Researcher: An exposed tyrosine sits beside a phenylalanine on the helical face of this target, a RelE/StbE family addiction module toxin from Desulfovibrio. The binder is an antibody Fv.

Target: MNLIWSPQSLEDRKQIYAFIFEHDNQAADALDDLFDNQANRLLTFSEMGKPGRIKGTRELVVHKHYLLVYTCSPGAIRVVTVLHTSRQYPA

Starting binder: VH: EVQLQQSGPELVKPGASVKISCKASGYDFYRDVIHWVKQSHGKSLEWVGYTLPRYDLKGYNQKFKSKATLTLDNSSRTAYMELRSLTSEDSAVYYCVRFVNTADDNYADYWGQGTTLTVSS VL: DIKMTQSPSSMYASLGERVTITCKASQGISNKLSWFQQKPGKSPKTLIYRASNLFDGVPSRFSGSGSGQDYSLTISSLEYEDMGIYYCLQNLQLPYTFGAGTKLELK

Here is the predicted structure of the unmutated complex.
């Protein structure tokens, strides 16, 4: 089973990282590693997220303020986007 | 072993541009940050900016934002600093510096050997 | 920007003497402070990171202390090879800023 980060999810990670990095390098690094680590757990526990707001997706809260939106298909877990938990979604 | 190998000294005329390289080896280039430091008159140290291979990020000291362009080539593990519209005030030794960047630590541990830039007519 | 005020700007000391160099930050920097030594014609070398941690390979006669805004580098017994310029750096937040340096010369 493969973990796939969509182009959007990689851009989300970049924007979150850049925002935090200017004020706290260590926090930026720790949070981005947490995204990787929690997403990799989905390869074993694909349903650990809750059913998502968009049909066909699931949402995994990975931090007090961040969640992963992902899909499950045969042989793949695809992270679609990374969201701040208070942000409206879909926009 | 960690190494930061910088390009050699440059002697250039006012108004020209120069591109200084910093080739990294012996560590995880993806995670750690390359910072650039200017040393004027063999004494004054100023932070110029950083590049981070992770997400191809860069940031600048506002003082240098119109002077310097920082870039990376991940395949060759090389960071670059381009300085443009050179004047005698840009004459200095320029260092690349690796910063360890983990959840537990952030500190400079290895410095490149320096690149001397001389701008003269 | 966080201003780093380093003292003294220069000093003379004898072999075997205890030497102390200080840096004061314009705000608290949570021990995000490093000390560097630069010998003539060489690049800077890290001595201390996170205010008090001795970098690998640095002689034990070097030590760092302090907290908040006030930090010190101490050489317990000065040796000939300790001549050079010493700098502090805050790395709490960008832009990172250096002290102006302390030139240490043998008497």
């Amino acid at each position: 089973m493969n973990l796939i980060w969509s182009p959007q999810s990689l851009e989300d990670r970049k924007q979150i990282y850049a925002f935090i990095f200017e004020h706290d390098n260590q926090a930026a690094d720790a949070l981005d590693d947490l995204f990787d680590n929690q997403a990799n757990r989905l390869l074993t526990f694909s349903e650990m997220g809750k059913p998502g707001r968009i049909k066909g997706t699931r949402e995994l809260v990975v931090h007090k303020h961040y969640l992963l939106v992902y899909t499950c298909s045969p042989g793949a877990i695809r992270v679609v986007t990374v969201l701040h938990t208070s942000r409206q979604y879909p926009a | 072993e960690v190494q930061l190998q910088q390009s050699g000294p440059e002697l250039v005329k006012p108004g020209a541009s120069v591109k200084i390289s910093c080739k990294a080896s012996g560590y995880d280039f993806y995670r750690d940050v390359i910072h650039w430091v200017k040393q004027s008159h063999g004494k004054s140290l100023e932070w110029v900016g950083y590049t981070l291979p992770r997400y191809d990020l860069k940031g600048y000291n506002q003082k240098f934002k119109s002077k310097a362009t920082l870039t990376l080539d991940n395949s060759s593990r090389t960071a670059y600093m381009e300085l443009r519209s050179l004047t005698s005030e840009d004459s200095a030794v320029y260092y690349c510096v690796r910063f360890v960047n983990t959840a537990d630590d952030n500190y400079a541990d290895y410095w490149g050997q320096g690149t001397t830039l001389t701008v003269s007519s | 920007d966080i201003k780093m005020t380093q003292s003294p700007s220069s000093m003379y000391a004898s072999l075997g003497e205890r030497v102390t160099i200080t840096c004061k930050a314009s705000q608290g920097i949570s021990n995000k402070l490093s000390w560097f030594q630069q010998k003539p014609g060489k690049s800077p070398k890290t001595l201390i990171y996170r205010a008090s941690n001795l970098f690998d390979g640095v002689p034990s006669r070097f030590s760092g202390s302090g907290s908040g805004q006030d930090y010190s580098l101490t050489i317990s017994s000065l040796e000939y090879e300790d001549m050079g310029i010493y700098y502090c750096l805050q790395n709490l937040q960008l832009p990172y800023t250096f002290g102006a340096g302390t030139k240490l010369e043998l008497k």

Modeller: Every structure and outcome here is a computed prediction, not a laboratory measurement. Numbering runs sequentially along each chain. HC and LC mark the binder's heavy and light chains; unprefixed residues are the target's.

Researcher: Do HC V33L and HC R54N together raise affinity?

Modeller: No, predicted affinity falls sharply. HC V33 in CDR-H1 rests against F21, while HC R54 in CDR-H2 forms salt bridges with D29, D32 and D33. The variant cannot be placed reliably. Removing a positive charge from that acidic patch probably hurts, but the swaps are not separated.

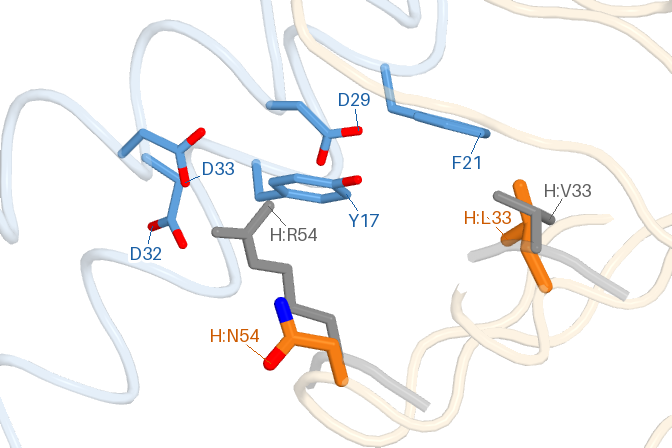
HC R54N and HC V33L near Y17, F21, D29, D32 and D33, with old side chains gray, new ones orange and target residues blue. Throughout, dashed lines are the polar contacts of just the one model drawn; the text follows the consensus of the predictions, so the two can differ.

Researcher: With HC T102V, does the binder become less sticky?

Modeller: Yes, it is predicted to be less sticky. This CDR-H3 threonine only grazes Q26 and D29. Valine replaces its hydroxyl with a methyl and leaves the binding arrangement uncertain, which such faint contacts don't explain.

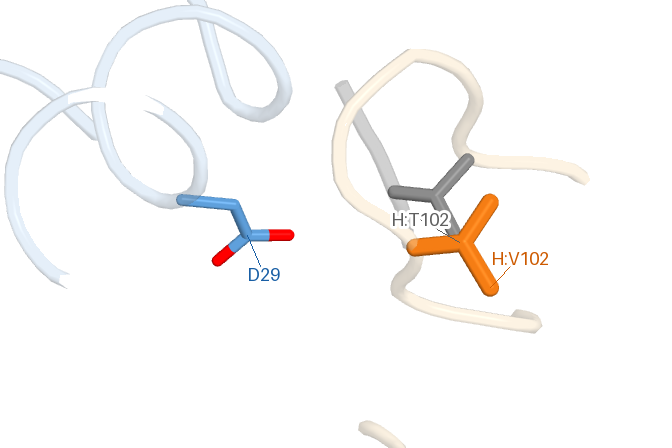
HC T102V near D29.

Researcher: Does HC L52N bind better or worse than the running best?

Modeller: Better, by prediction, so it is kept. In CDR-H2, leucine's packing against Y17 becomes a hydrogen bond from asparagine, which may suit this partly polar aromatic. HC N101 trades its Y17 bond for one to the N25 backbone, HC L57 shifts from K14 to F21, and HC R31 loses its D29 bridge.

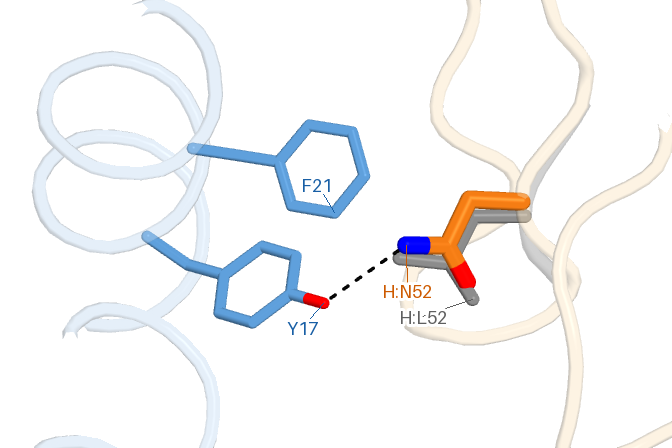
HC L52N near Y17 and F21.

Researcher: Are HC R54K and HC N101Q likely to harm binding?

Modeller: No, the pair is predicted to help, and both carry forward. Lysine stays positive and bridges D29 and D32, though not D33. The longer glutamine in CDR-H3 keeps hydrogen bonds to D29 and the N25 backbone while reaching F21. HC R31 regains D29, although HC V33 and HC L57 leave F21 and HC Y50 loses its E22 bond. Neither swap can be credited alone.

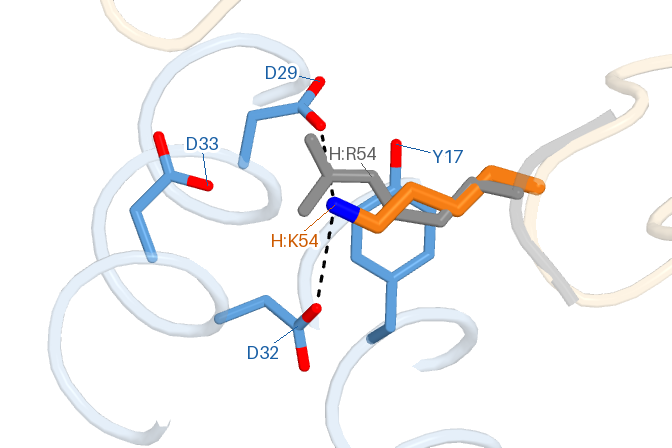
HC R54K near Y17, D29, D32 and D33.

Researcher: Is LC L94F a gain-of-affinity swap?

Modeller: Yes, modelled affinity improves, and it joins the running best. Both side chains lie against F21 and E22 from CDR-L3. The aromatic ring presumably fits that surface better, despite lost backbone hydrogen bonds to E22 and, from LC L92, to N25.

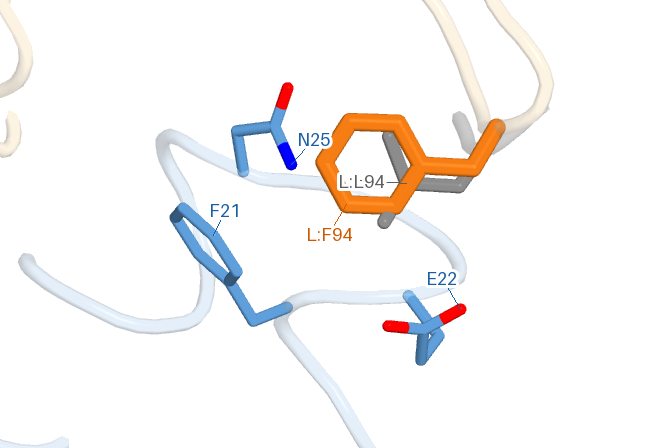
LC L94F near F21, E22 and N25.

Researcher: Do HC R31N and HC Y55L make it less sticky?

Modeller: Yes, far less in the prediction. Asparagine in CDR-H1 gives up the D29 salt bridge. Leucine in CDR-H2 still touches R13, K14 and Y17 and adds a backbone bond to K14, but lacks tyrosine's hydrogen bonds to R13 and D32. Either loss could matter.

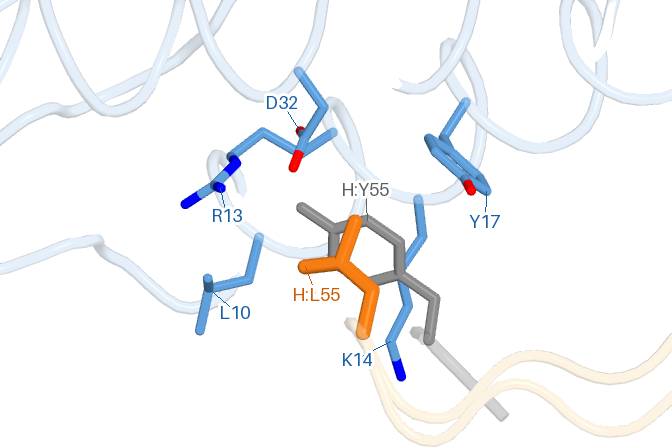
HC Y55L near L10, R13, K14, Y17 and D32.

Researcher: Should I expect better or worse binding from HC A103V with LC F94Y?

Modeller: Expect much worse. Valine in CDR-H3 keeps alanine's backbone bond to Q26 and its contacts with D29 and A30. Tyrosine stays on E22 and exchanges F21 contact for a hydrogen bond to N25. These contacts don't explain so large a drop, though branched valine might crowd the helix.

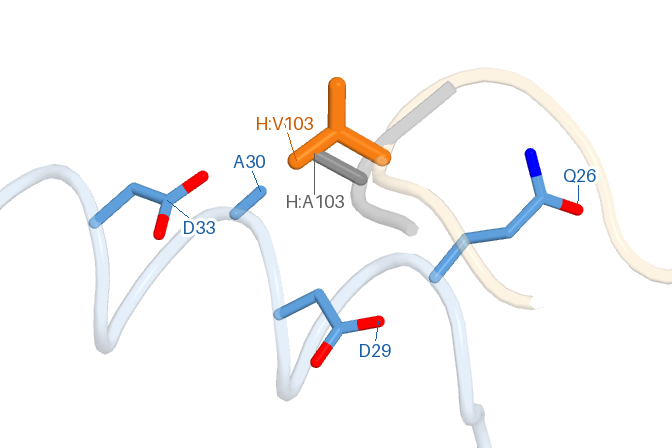
HC A103V near Q26, D29, A30 and D33.

Researcher: Are LC N91D and LC F94L likely to be harmful?

Modeller: Yes, predicted binding drops. LC 91 in CDR-L3 just brushes N25 either way, so aspartate adds charge without a partner. Leucine still meets F21 and E22, but reverses an earlier gain, which may account for the decline.

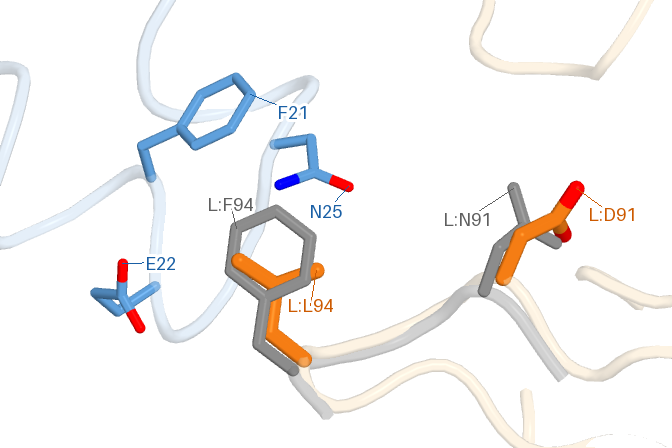
LC F94L and LC N91D near F21, E22 and N25.

Researcher: Does LC N91R improve affinity?

Modeller: No, it lowers computed affinity. Arginine loses even the faint N25 contact. HC V33 returns to F21, but HC Q101 stops nestling against F21 and N25, and HC A103 loses its Q26 bond. The bulky side chain may disturb neighbouring CDR-H3.

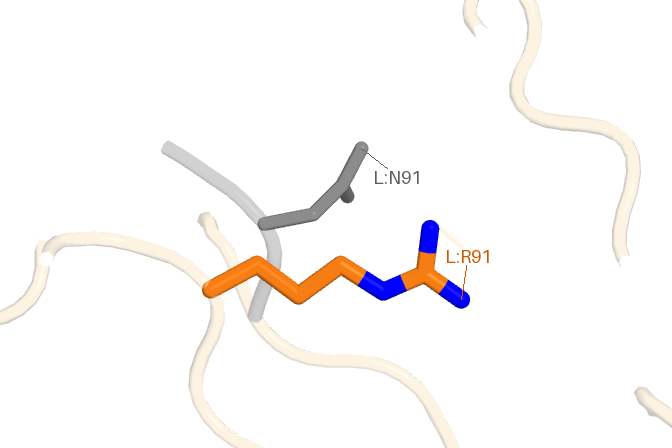
LC N91R, with no target residue close enough to be drawn.

Researcher: With HC R31A and LC F94G, does stickiness fall?

Modeller: Yes, the predicted fall is large. Alanine cannot bridge to D29, and glycine leaves F21 and scarcely reaches E22. Both strip away side-chain contacts, and their shares of the loss are unclear.

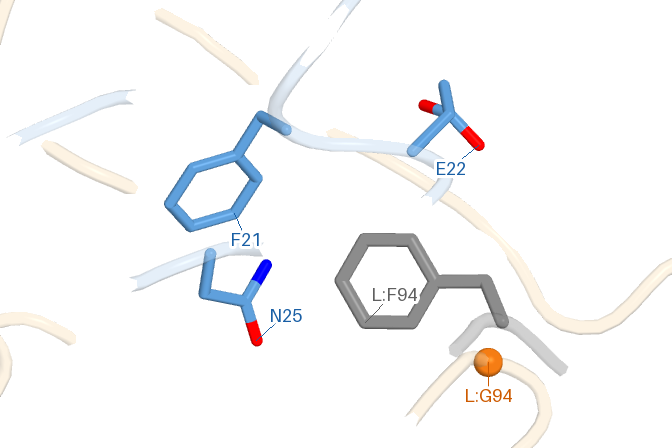
LC F94G near F21, E22 and N25.

Researcher: I'm considering HC N106S with LC F94Y. Better or worse?

Modeller: Better in the prediction, and both are kept. The smaller serine in CDR-H3 stays against Q26. Tyrosine again trades F21 for an N25 hydrogen bond, while HC L57 returns to F21 and HC Q101 gains a bond to N25. So tyrosine can be accommodated, which casts suspicion on HC A103V in the earlier trial, though this gain belongs to the pair.

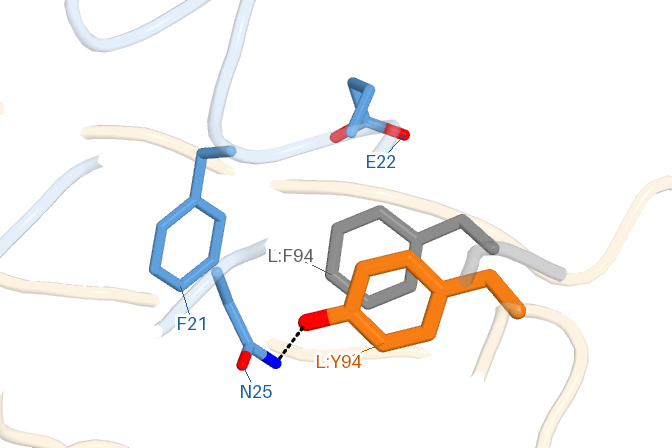
LC F94Y near F21, E22 and N25.

Researcher: Are HC D104R and LC Y94F likely to do harm?

Modeller: No, they are predicted to be about neutral, and the running best stands. HC 104 in CDR-H3 bonds to Q26 through its backbone, which may be why reversing its charge is tolerated. Phenylalanine recovers F21 but gives up N25. The swaps could also offset each other.

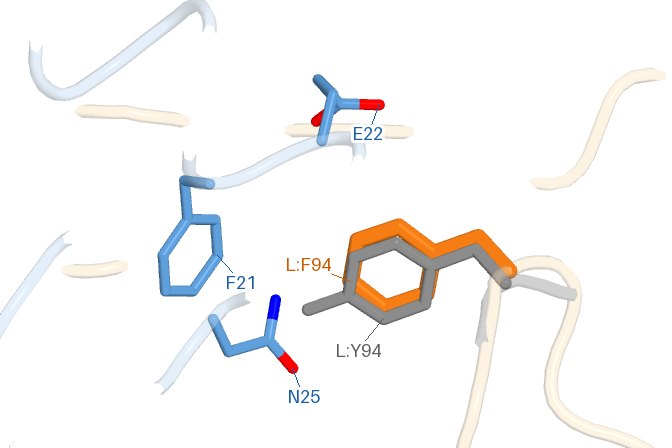
LC Y94F near F21, E22 and N25.

Researcher: Do HC N52F and HC G59A bring a gain in affinity?

Modeller: No, modelled affinity drops steeply. Phenylalanine touches Y17 and F21 but forfeits the Y17 hydrogen bond, and HC K54 and HC S106 lose packing against D32 and Q26. HC 59 in CDR-H2 makes no lasting contact either way. The result fits a preference for a small polar residue at HC 52, though replacing glycine could also strain the loop.

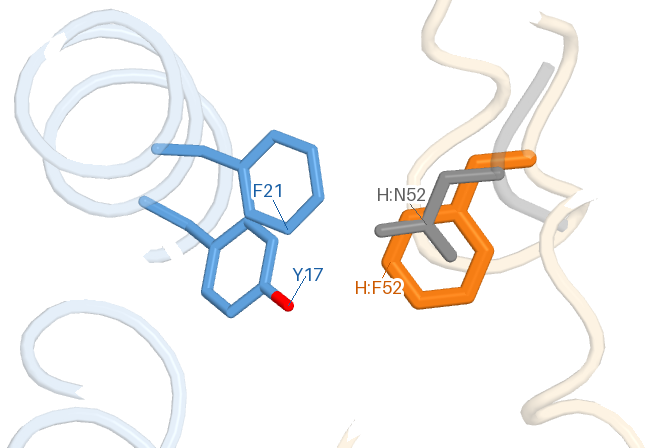
HC N52F near Y17 and F21.

Researcher: Is the binder less sticky with HC N52D and HC Y55R?

Modeller: Yes, it is computed to be much less sticky, with no dependable placement. The swaps replace the Y17 hydrogen-bond partner and the ring spanning R13, K14, Y17 and D32. Arginine might be repelled by R13 and K14, and aspartate might be costly to bury.

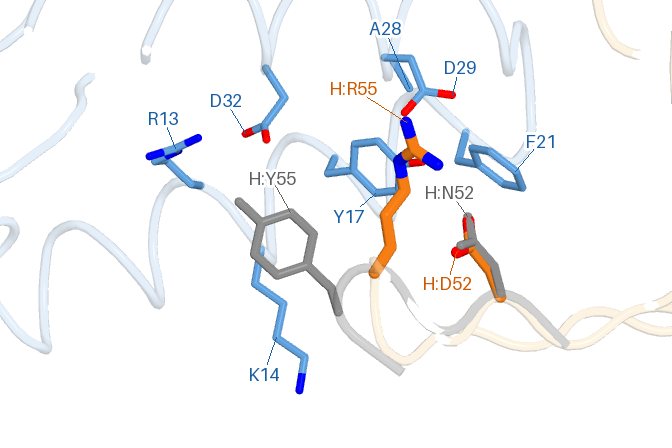
HC Y55R and HC N52D laid onto the earlier design's pose, near R13, K14, Y17, F21, A28, D29 and D32.

Researcher: Would HC K54N with LC Y96T bind better or worse?

Modeller: Far worse, by prediction, and its position on the target is unresolved. The swaps remove the lysine bridging D29 and D32 and the CDR-L3 tyrosine bonded to N25. Both variants with asparagine at HC 54 fare badly, suggesting the charge matters, though each carries another swap.

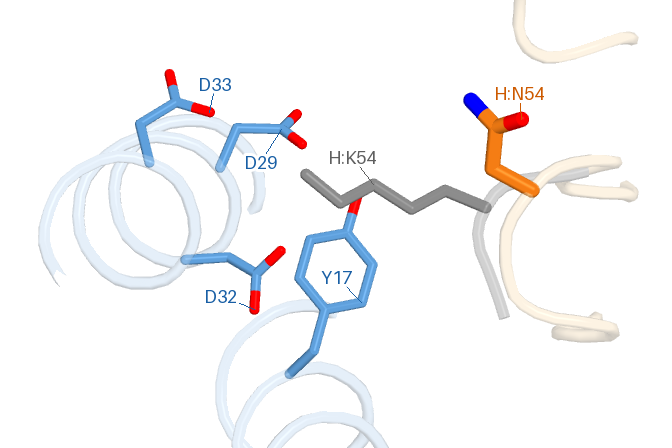
HC K54N laid onto the earlier design's pose, near Y17, D29, D32 and D33.

Researcher: Which design is best overall?

Modeller: The one carrying HC L52N, HC R54K, HC N101Q, HC N106S and LC L94Y. It is predicted to bind far better than the start, with a confidently modelled interface.

Final binder: VH: EVQLQQSGPELVKPGASVKISCKASGYDFYRDVIHWVKQSHGKSLEWVGYTNPKYDLKGYNQKFKSKATLTLDNSSRTAYMELRSLTSEDSAVYYCVRFVQTADDSYADYWGQGTTLTVSS VL: DIKMTQSPSSMYASLGERVTITCKASQGISNKLSWFQQKPGKSPKTLIYRASNLFDGVPSRFSGSGSGQDYSLTISSLEYEDMGIYYCLQNLQYPYTFGAGTKLELK

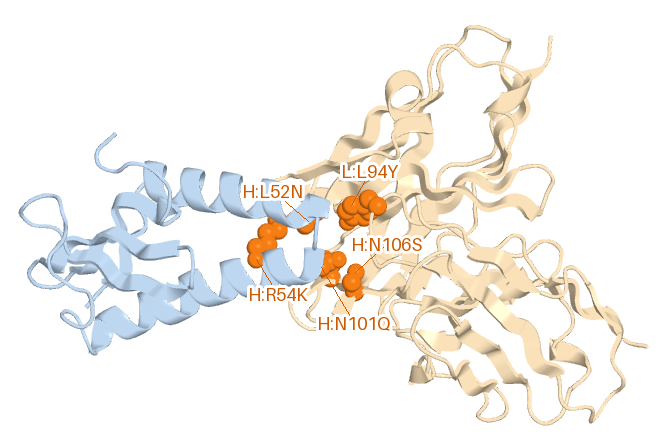
The final complex, with the target pale blue, the binder pale orange and side chains that differ from the start as orange spheres.

Researcher: What does this target want from a binder?

Modeller: The predictions favor positive side chains at HC 31 and HC 54 facing the acidic patch around D29 and D32. They favor asparagine at HC 52 bonding to Y17, and tyrosine at HC 55 linking R13 and D32. Around F21 and E22 they favor an aromatic at LC 94, with HC Y50 and HC L57 covering F21. N25 takes hydrogen bonds from HC Q101, LC Y94 and LC Y96, while Q26 meets LC K32, the CDR-H3 backbone and a small serine at HC 106.

They argue against valine at HC 102 and added charge at LC 91. On evidence from paired swaps only, they also discourage neutralizing HC 31 or HC 54, replacing HC Y55, and adding bulk at HC 52 or HC 103.